Designing a minibinder against an aldose epimerase

A tryptophan, its broad indole ring carried on a loop, was the most distinctive residue of this site on an aldose epimerase from Rhodospirillales. The structures and binding effects that follow were all computed, and only experiments could confirm them.

The target sequence: MLTLTAGASSIVVAPEHGGGLLGWMHGRTPLLRRALPEAAALGNPHALALFPLLPYSNRVGQARFAWQGRDYRLARNFGDSPHTLHGIGWQRPWALARAAPGAVTLTLDHCPDASWPFAFQAELTYSLSAAGLGIAVRLTNRHDAAAPAGLGVHPYFPKAHDPSLRFNATGAWQTGDDALPDRFGPVPADWRHNMARPVSQSRLDNCFTGWDGVATIQAGPASLRIEASGTFRHLQVFTPHWADFFCVEPVSHTPDAVNRPELPAEQAMHVLAPGEALGGIVSLLPAG

The starting binder, a helical chain of 64 residues: SILEILKKLPKSKINKLMFMIFFGGATEKAIEKWARENGIEDVEEFIEFLRDNSQEDLYEKLIK

Backbone model:
Amino acid sequence: MLTLTAGASSIVVAPEHGGGLLGWMHGRTPLLRRALPEAAALGNPHALALFPLLPYSNRVGQARFAWQGRDYRLARNFGDSPHTLHGIGWQRPWALARAAPGAVTLTLDHCPDASWPFAFQAELTYSLSAAGLGIAVRLTNRHDAAAPAGLGVHPYFPKAHDPSLRFNATGAWQTGDDALPDRFGPVPADWRHNMARPVSQSRLDNCFTGWDGVATIQAGPASLRIEASGTFRHLQVFTPHWADFFCVEPVSHTPDAVNRPELPAEQAMHVLAPGEALGGIVSLLPAG
Amino acid sequence: SILEILKKLPKSKINKLMFMIFFGGATEKAIEKWARENGIEDVEEFIEFLRDNSQEDLYEKLIK
Repeated sequence: MLTLTAGASSIVVAPEHGGGLLGWMHGRTPLLRRALPEAAALGNPHALALFPLLPYSNRVGQARFAWQGRDYRLARNFGDSPHTLHGIGWQRPWALARAAPGAVTLTLDHCPDASWPFAFQAELTYSLSAAGLGIAVRLTNRHDAAAPAGLGVHPYFPKAHDPSLRFNATGAWQTGDDALPDRFGPVPADWRHNMARPVSQSRLDNCFTGWDGVATIQAGPASLRIEASGTFRHLQVFTPHWADFFCVEPVSHTPDAVNRPELPAEQAMHVLAPGEALGGIVSLLPAG
Repeated sequence: SILEILKKLPKSKINKLMFMIFFGGATEKAIEKWARENGIEDVEEFIEFLRDNSQEDLYEKLIK
């Protein structure tokens, strides 16, 4: 693992644990959820503060999809769920490609296997400065045919100091009993966050579409702005009432998109020709 | 109590629970199902227990 420091801020990068972060501190204040000490003693993957989502985000329904006339089955990767979850990057070791003061680049080279049938290379760059934390994600199709791809970033935020959340989106997916998208429409009134809303009053696990690329978290006197650019057109919001964390996840496609050819283009998986790449940047910017 | 029930369970079941609640991919229905399958009849009390205990608290109480 590697530590990056910029003034009073530090992040801990864990290449071996999904290329993720174990924490982000400003002084003694955690800006992301801290990783559990000795989580390896649980026999489960370490709980992370943030990890990349690639080559897809959220669920692929029933661990299967059809692509260009062929049926694919994926190895299941999340407990007893019949669906796969969050791609493969979060469950694989990443190689350190470059390290510099304030920045680190990790890579993942994927050969086709039971978890994903298309070859790709991914790059993940963490940059830490006085302004905040930058996360750049890039995926290149290394397969010899066109392949579906998607990206996301999965930060975990602490609930300390009764945070509120603000963001703008044009639509939302409601989910069915199988946890897959069931009904699309305008954002329901009680799900709107165009005015800041306490996270404690929210019970979401839903994809918000047409996100404008900005979200704000206010926790006591502290503020954190999330900005996303490039492919990140949607926001997955997870506010579980049983947990001491919540998630606000920039993503490039809606859940189960590889199985949903009727989706509008902005919600669909990207289709990459051989050698073509998909990328985006997420910035987490403290104020004050 | 919820804690007494959890302490009697095999480590494999506790590890499964910890994975579900800490990675955020579990649905509320999946957590409720796990609870009922493992002898926890009052699901609302279970959810309150989870909410009232941090990840570090649960590790200390259930693993140590």

That tryptophan, the target's Trp242, was met by binder helices 2, 3 and 4. Helix 2 also reached the target's Arg33, Phe78 and Tyr156, while helix 5 lay along its Leu36 and Glu38. Every replacement was made in the binder and compared with the current lead, initially this starting design.

Trial 1. Following Phe19 to Ser and Gln55 to Val, the target was predicted to be bound less well. Phe19, in helix 2, had rested against the target's Asn44, Pro45 and Phe78, and Gln55, in helix 5, against its Arg33 and Leu36. The variant could not be placed reliably. Losing the aromatic ring or the long polar side chain might have been responsible.

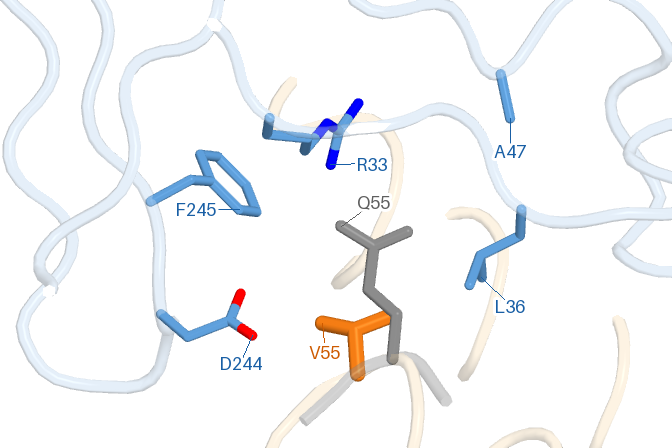
Gln55 to Val near the target's Arg33, Leu36 and Asp244, with the old side chain gray, the new one orange and target residues blue. These views use one predicted model apiece and draw its polar contacts as dashes; the text goes by what most predictions agree on, which may be fewer bonds.

Trial 2. Phe22 to Met, in helix 2, seemed to leave predicted affinity intact. Methionine kept the backbone hydrogen bond to the target's Arg33 and the contact with Leu36, and added Ala47, while the binder's Glu28 and Ile47 slipped off the target's His241. A flexible nonpolar chain apparently served as well as a ring. The current lead stayed.

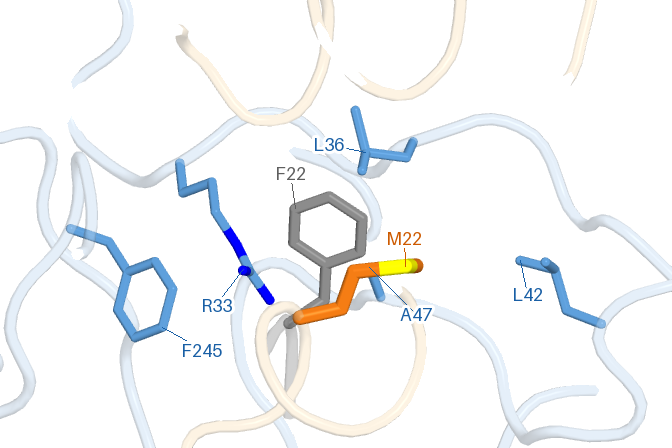
Phe22 to Met beside the target's Arg33, Leu36 and Ala47.

Trial 3. Ile21 to Met, Phe23 to Tyr and Tyr59 to Ile together left a weaker predicted binder. In helix 2, Ile21 had touched the target's Trp242, and Phe23 had nestled among its Pro45, His46, Phe51, Phe78 and Trp90. Tyr59, in helix 5, had hydrogen-bonded to the target's Glu38, which an isoleucine side chain cannot do. No dependable pose emerged, and no single replacement could be blamed.

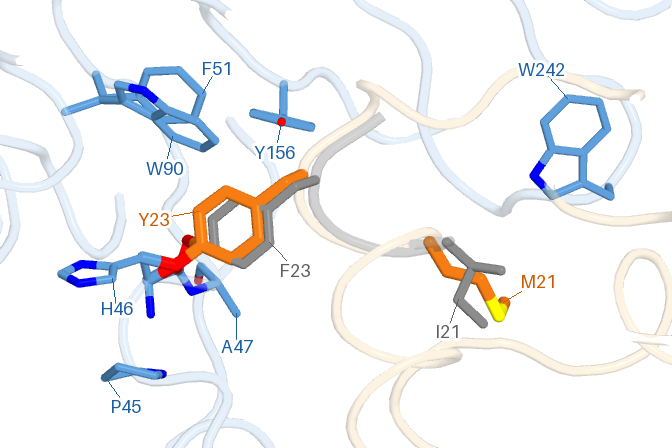
Phe23 to Tyr and Ile21 to Met, with the target's His46, Trp90, Tyr156 and Trp242.

Trial 4. For Leu50 to Ile, in helix 4, the computed effect on binding was unfavorable. Both side chains lay against the target's Trp242, but the binder's Phe22 lost touch with the target's Leu36. Branching closer to the backbone may have subtly disturbed how the helices fitted together.

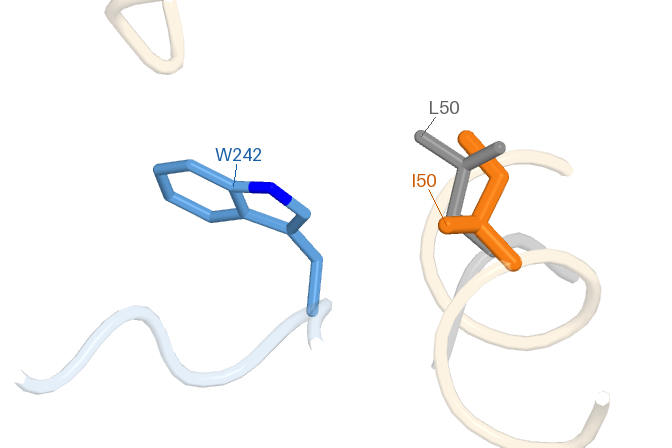
Leu50 to Ile against the target's Trp242.

Trial 5. Glu56 to Leu, in helix 5, weakened predicted binding. Glutamate had only grazed the target's Leu36, whereas leucine settled against it. The binder's Phe19 also gained the target's Gly79, though Glu28 lost Trp242. The contacts did not clearly explain the result, but added nonpolar contact was no guarantee of improvement.

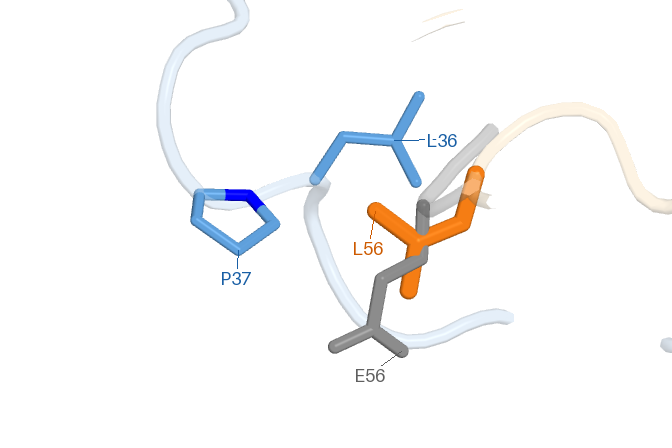
Glu56 to Leu near the target's Leu36 and Pro37.

Trial 6. The Phe22 to Leu variant was expected to bind about as tightly as the current lead. Leucine retained the backbone bond to the target's Arg33 and touched its Leu36, Leu42 and Ala47, with small gains and losses elsewhere. This nonpolar patch seemed to accept several shapes. The starting design remained the current lead.

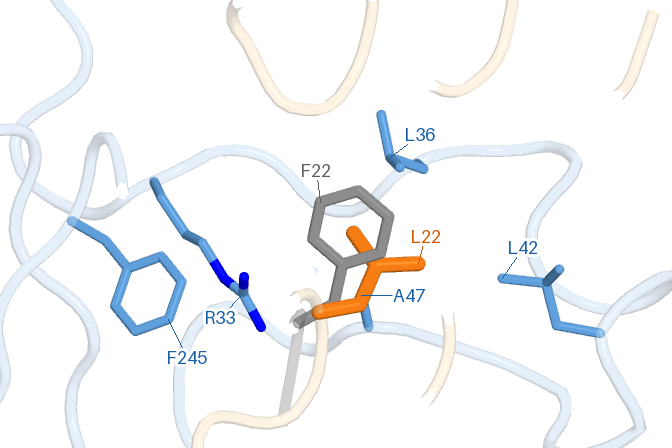
Phe22 to Leu among the target's Arg33, Leu36, Leu42 and Ala47.

Trial 7. After Gly25 to Ile, the target was predicted to be held less well. This glycine, in the loop after helix 2, had made a backbone hydrogen bond to the target's Arg59. The variant had no trustworthy placement, perhaps because a side chain crowded the site or strained the turn.

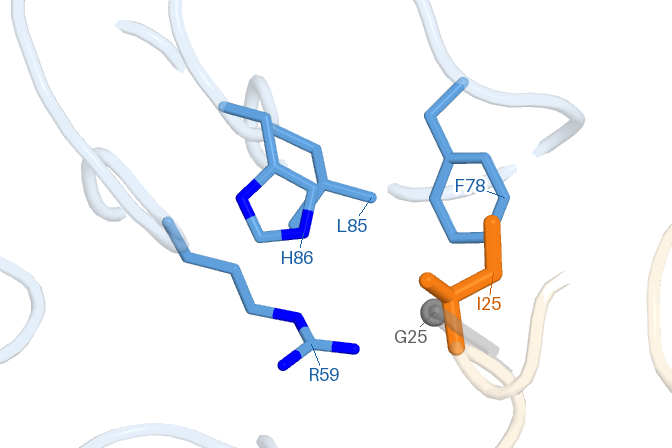
Gly25 to Ile near the target's Arg59, Phe78 and His86.

Trial 8. Ile31 to Gln, in helix 3, seemed to diminish predicted affinity greatly. Isoleucine had leaned on the target's Trp242, and with glutamine the complex could not be modelled convincingly. A polar amide was probably a poor substitute for hydrocarbon against the indole.

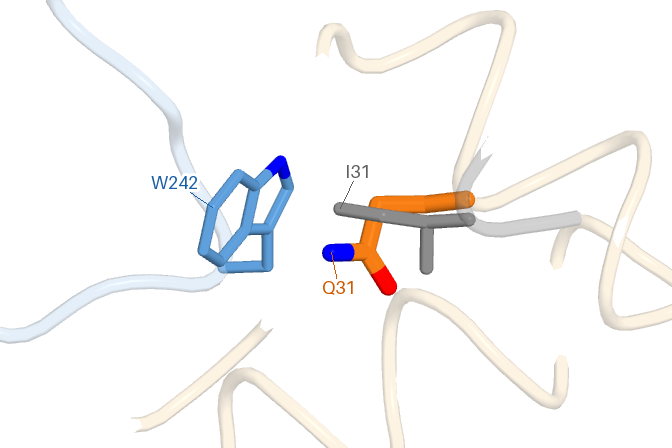
Ile31 to Gln beside the target's Trp242.

Trial 9. Arg51 to Gly and Tyr59 to Trp made a stronger predicted binder, which became the current lead. Arg51, in helix 4, had lain against the target's His241 and Trp242 and shared a backbone hydrogen bond with the latter; glycine merely brushed that loop. Tryptophan kept a hydrogen bond to the target's Glu38 and rested on Leu36 and Ala39, where tyrosine had rested on Glu38 and Leu42. The larger ring may have covered this surface better, although neither replacement was tested alone.

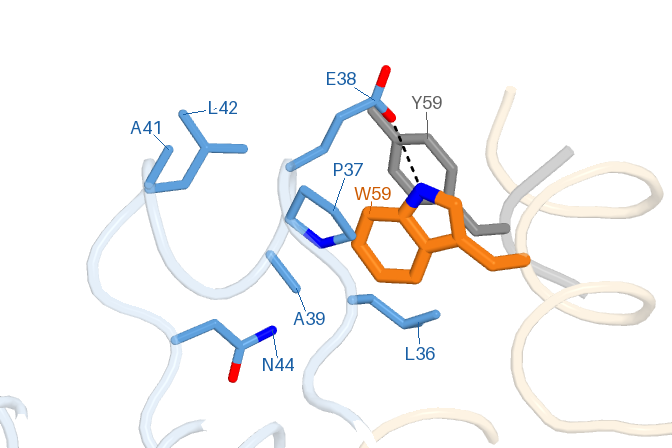
Tyr59 to Trp by the target's Leu36, Glu38, Ala39 and Leu42.

Trial 10. For Gly51 to Thr with Glu56 to Asp, the computed effect was strongly unfavorable. Threonine, like glycine, only skimmed the target's His241 and Trp242. In the current lead, Glu56 had formed a salt bridge with the target's Arg34 and contacted Leu36, but the shorter aspartate scarcely reached either. Leucine could not have made that bridge either, so both length and charge may have mattered, though threonine could have shared the blame.

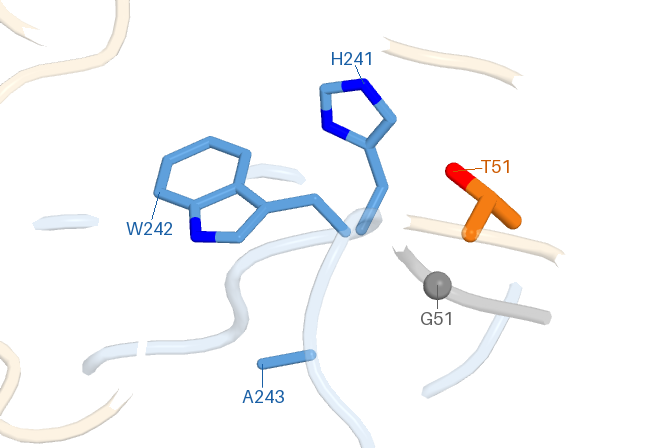
Gly51 to Thr next to the target's His241, Trp242 and Ala243.

Trial 11. Gly25 to Glu and Lys29 to Glu sharply weakened predicted binding. Glu25 hydrogen-bonded to the target's His86 and His154, but the backbone bond to Arg59 disappeared. Reversing the charge at position 29, in helix 3, broke a salt bridge with the target's Asp177, and the binder's Phe23 lost several nonpolar partners. New hydrogen bonds apparently could not offset these losses.

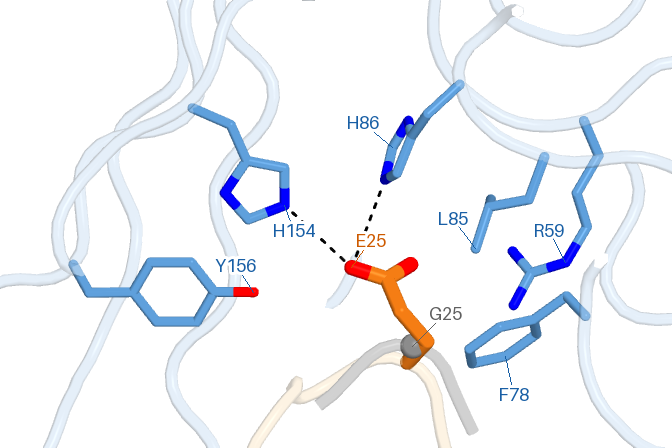
Gly25 to Glu among the target's Arg59, His86 and His154.

Trial 12. The Phe22 to Met variant, now built on Gly51 and Trp59, was expected to bind more tightly and became the current lead. Methionine preserved the contacts with the target's Arg33 and Leu36 and added Ala39, while the binder's Phe19 and Phe23 both gained the target's Asn44 and shed other partners. This replacement had been neutral in trial 2, so its value seemed to depend on context, possibly on Trp59 sharing the same patch.

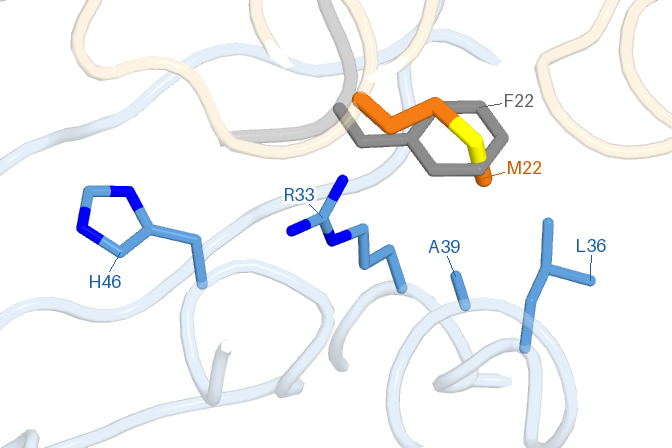
Phe22 to Met beside the target's Arg33, Leu36 and Ala39.

Trial 13. Following Leu50 to Lys and Ser54 to Arg, the target was predicted to be bound far less well. Leu50 had lain on the target's Trp242, while Ser54, in the loop after helix 4, had hardly met its Asp244. No reliable pose was found. Arginine might have paired with that aspartate, but a charge in place of leucine plausibly disrupted the nonpolar cluster.

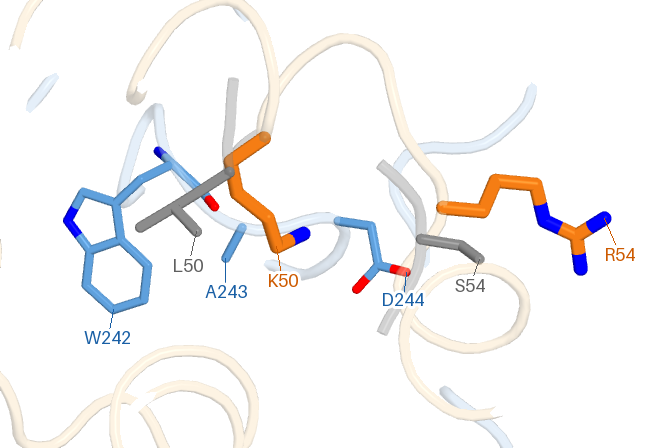
Leu50 to Lys and Ser54 to Arg near the target's Trp242 and Asp244.

Trial 14. Phe23 to Ser, Glu28 to Gln and Ile47 to Leu seemed together to enhance predicted affinity, and all were kept. Serine retained the backbone bond to the target's Tyr156 and contact with His46, trading Asn44 and Ala47 for Phe78. Gln28, in helix 3, stayed on the target's Trp242 but gave up a salt bridge to Arg203. Leu47, in helix 4, still met the target's His241 and Trp242. Elsewhere, the binder's Ala26 reached the target's Phe78, and Glu44 hydrogen-bonded to its His241. Removing a bulky ring may have let the binder settle differently, but the credit could not be divided.

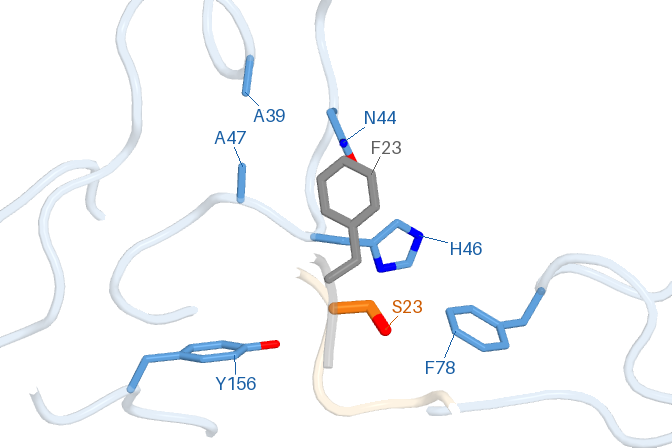
Phe23 to Ser near the target's His46, Phe78 and Tyr156.

That design was the best overall, with a confidently modelled interface and far better predicted binding than the start. It carried Met22, Ser23, Gln28, Leu47, Gly51 and Trp59.

Its sequence: SILEILKKLPKSKINKLMFMIMSGGATQKAIEKWARENGIEDVEEFLEFLGDNSQEDLWEKLIK

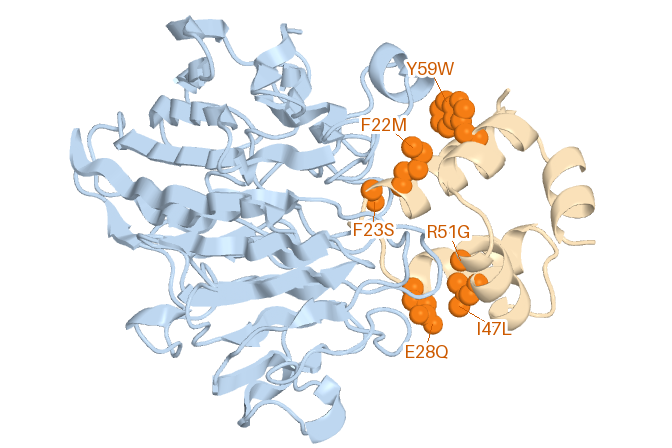
The final complex, with the target pale blue, the binder pale orange and side chains that differed from the start as orange spheres.

So what did this target want? The predictions favored a nonpolar cradle for its Trp242, built from the binder's Ile21, Ile31, Leu47 and Leu50, and nonpolar cover for its Leu36 patch, from Met22 and Trp59. They favored keeping backbone hydrogen bonds from binder positions 22, 23 and 25 to the target's Arg33, Tyr156 and Arg59, with glycine at 25. Phe19 lay against the target's Phe78, and salt bridges joined the binder's Lys16 and Glu44 to the target's Asp80 and Arg203. Small residues at 23 and 51 suited the design, at least alongside their companion replacements.

The predictions disfavored glutamine at 31, isoleucine at 25 or 50, and leucine in place of Glu56. Less certainly, since these came paired with other replacements, they argued against shortening Glu56, reversing the charge of Lys29, or putting a charge at 25 or 50.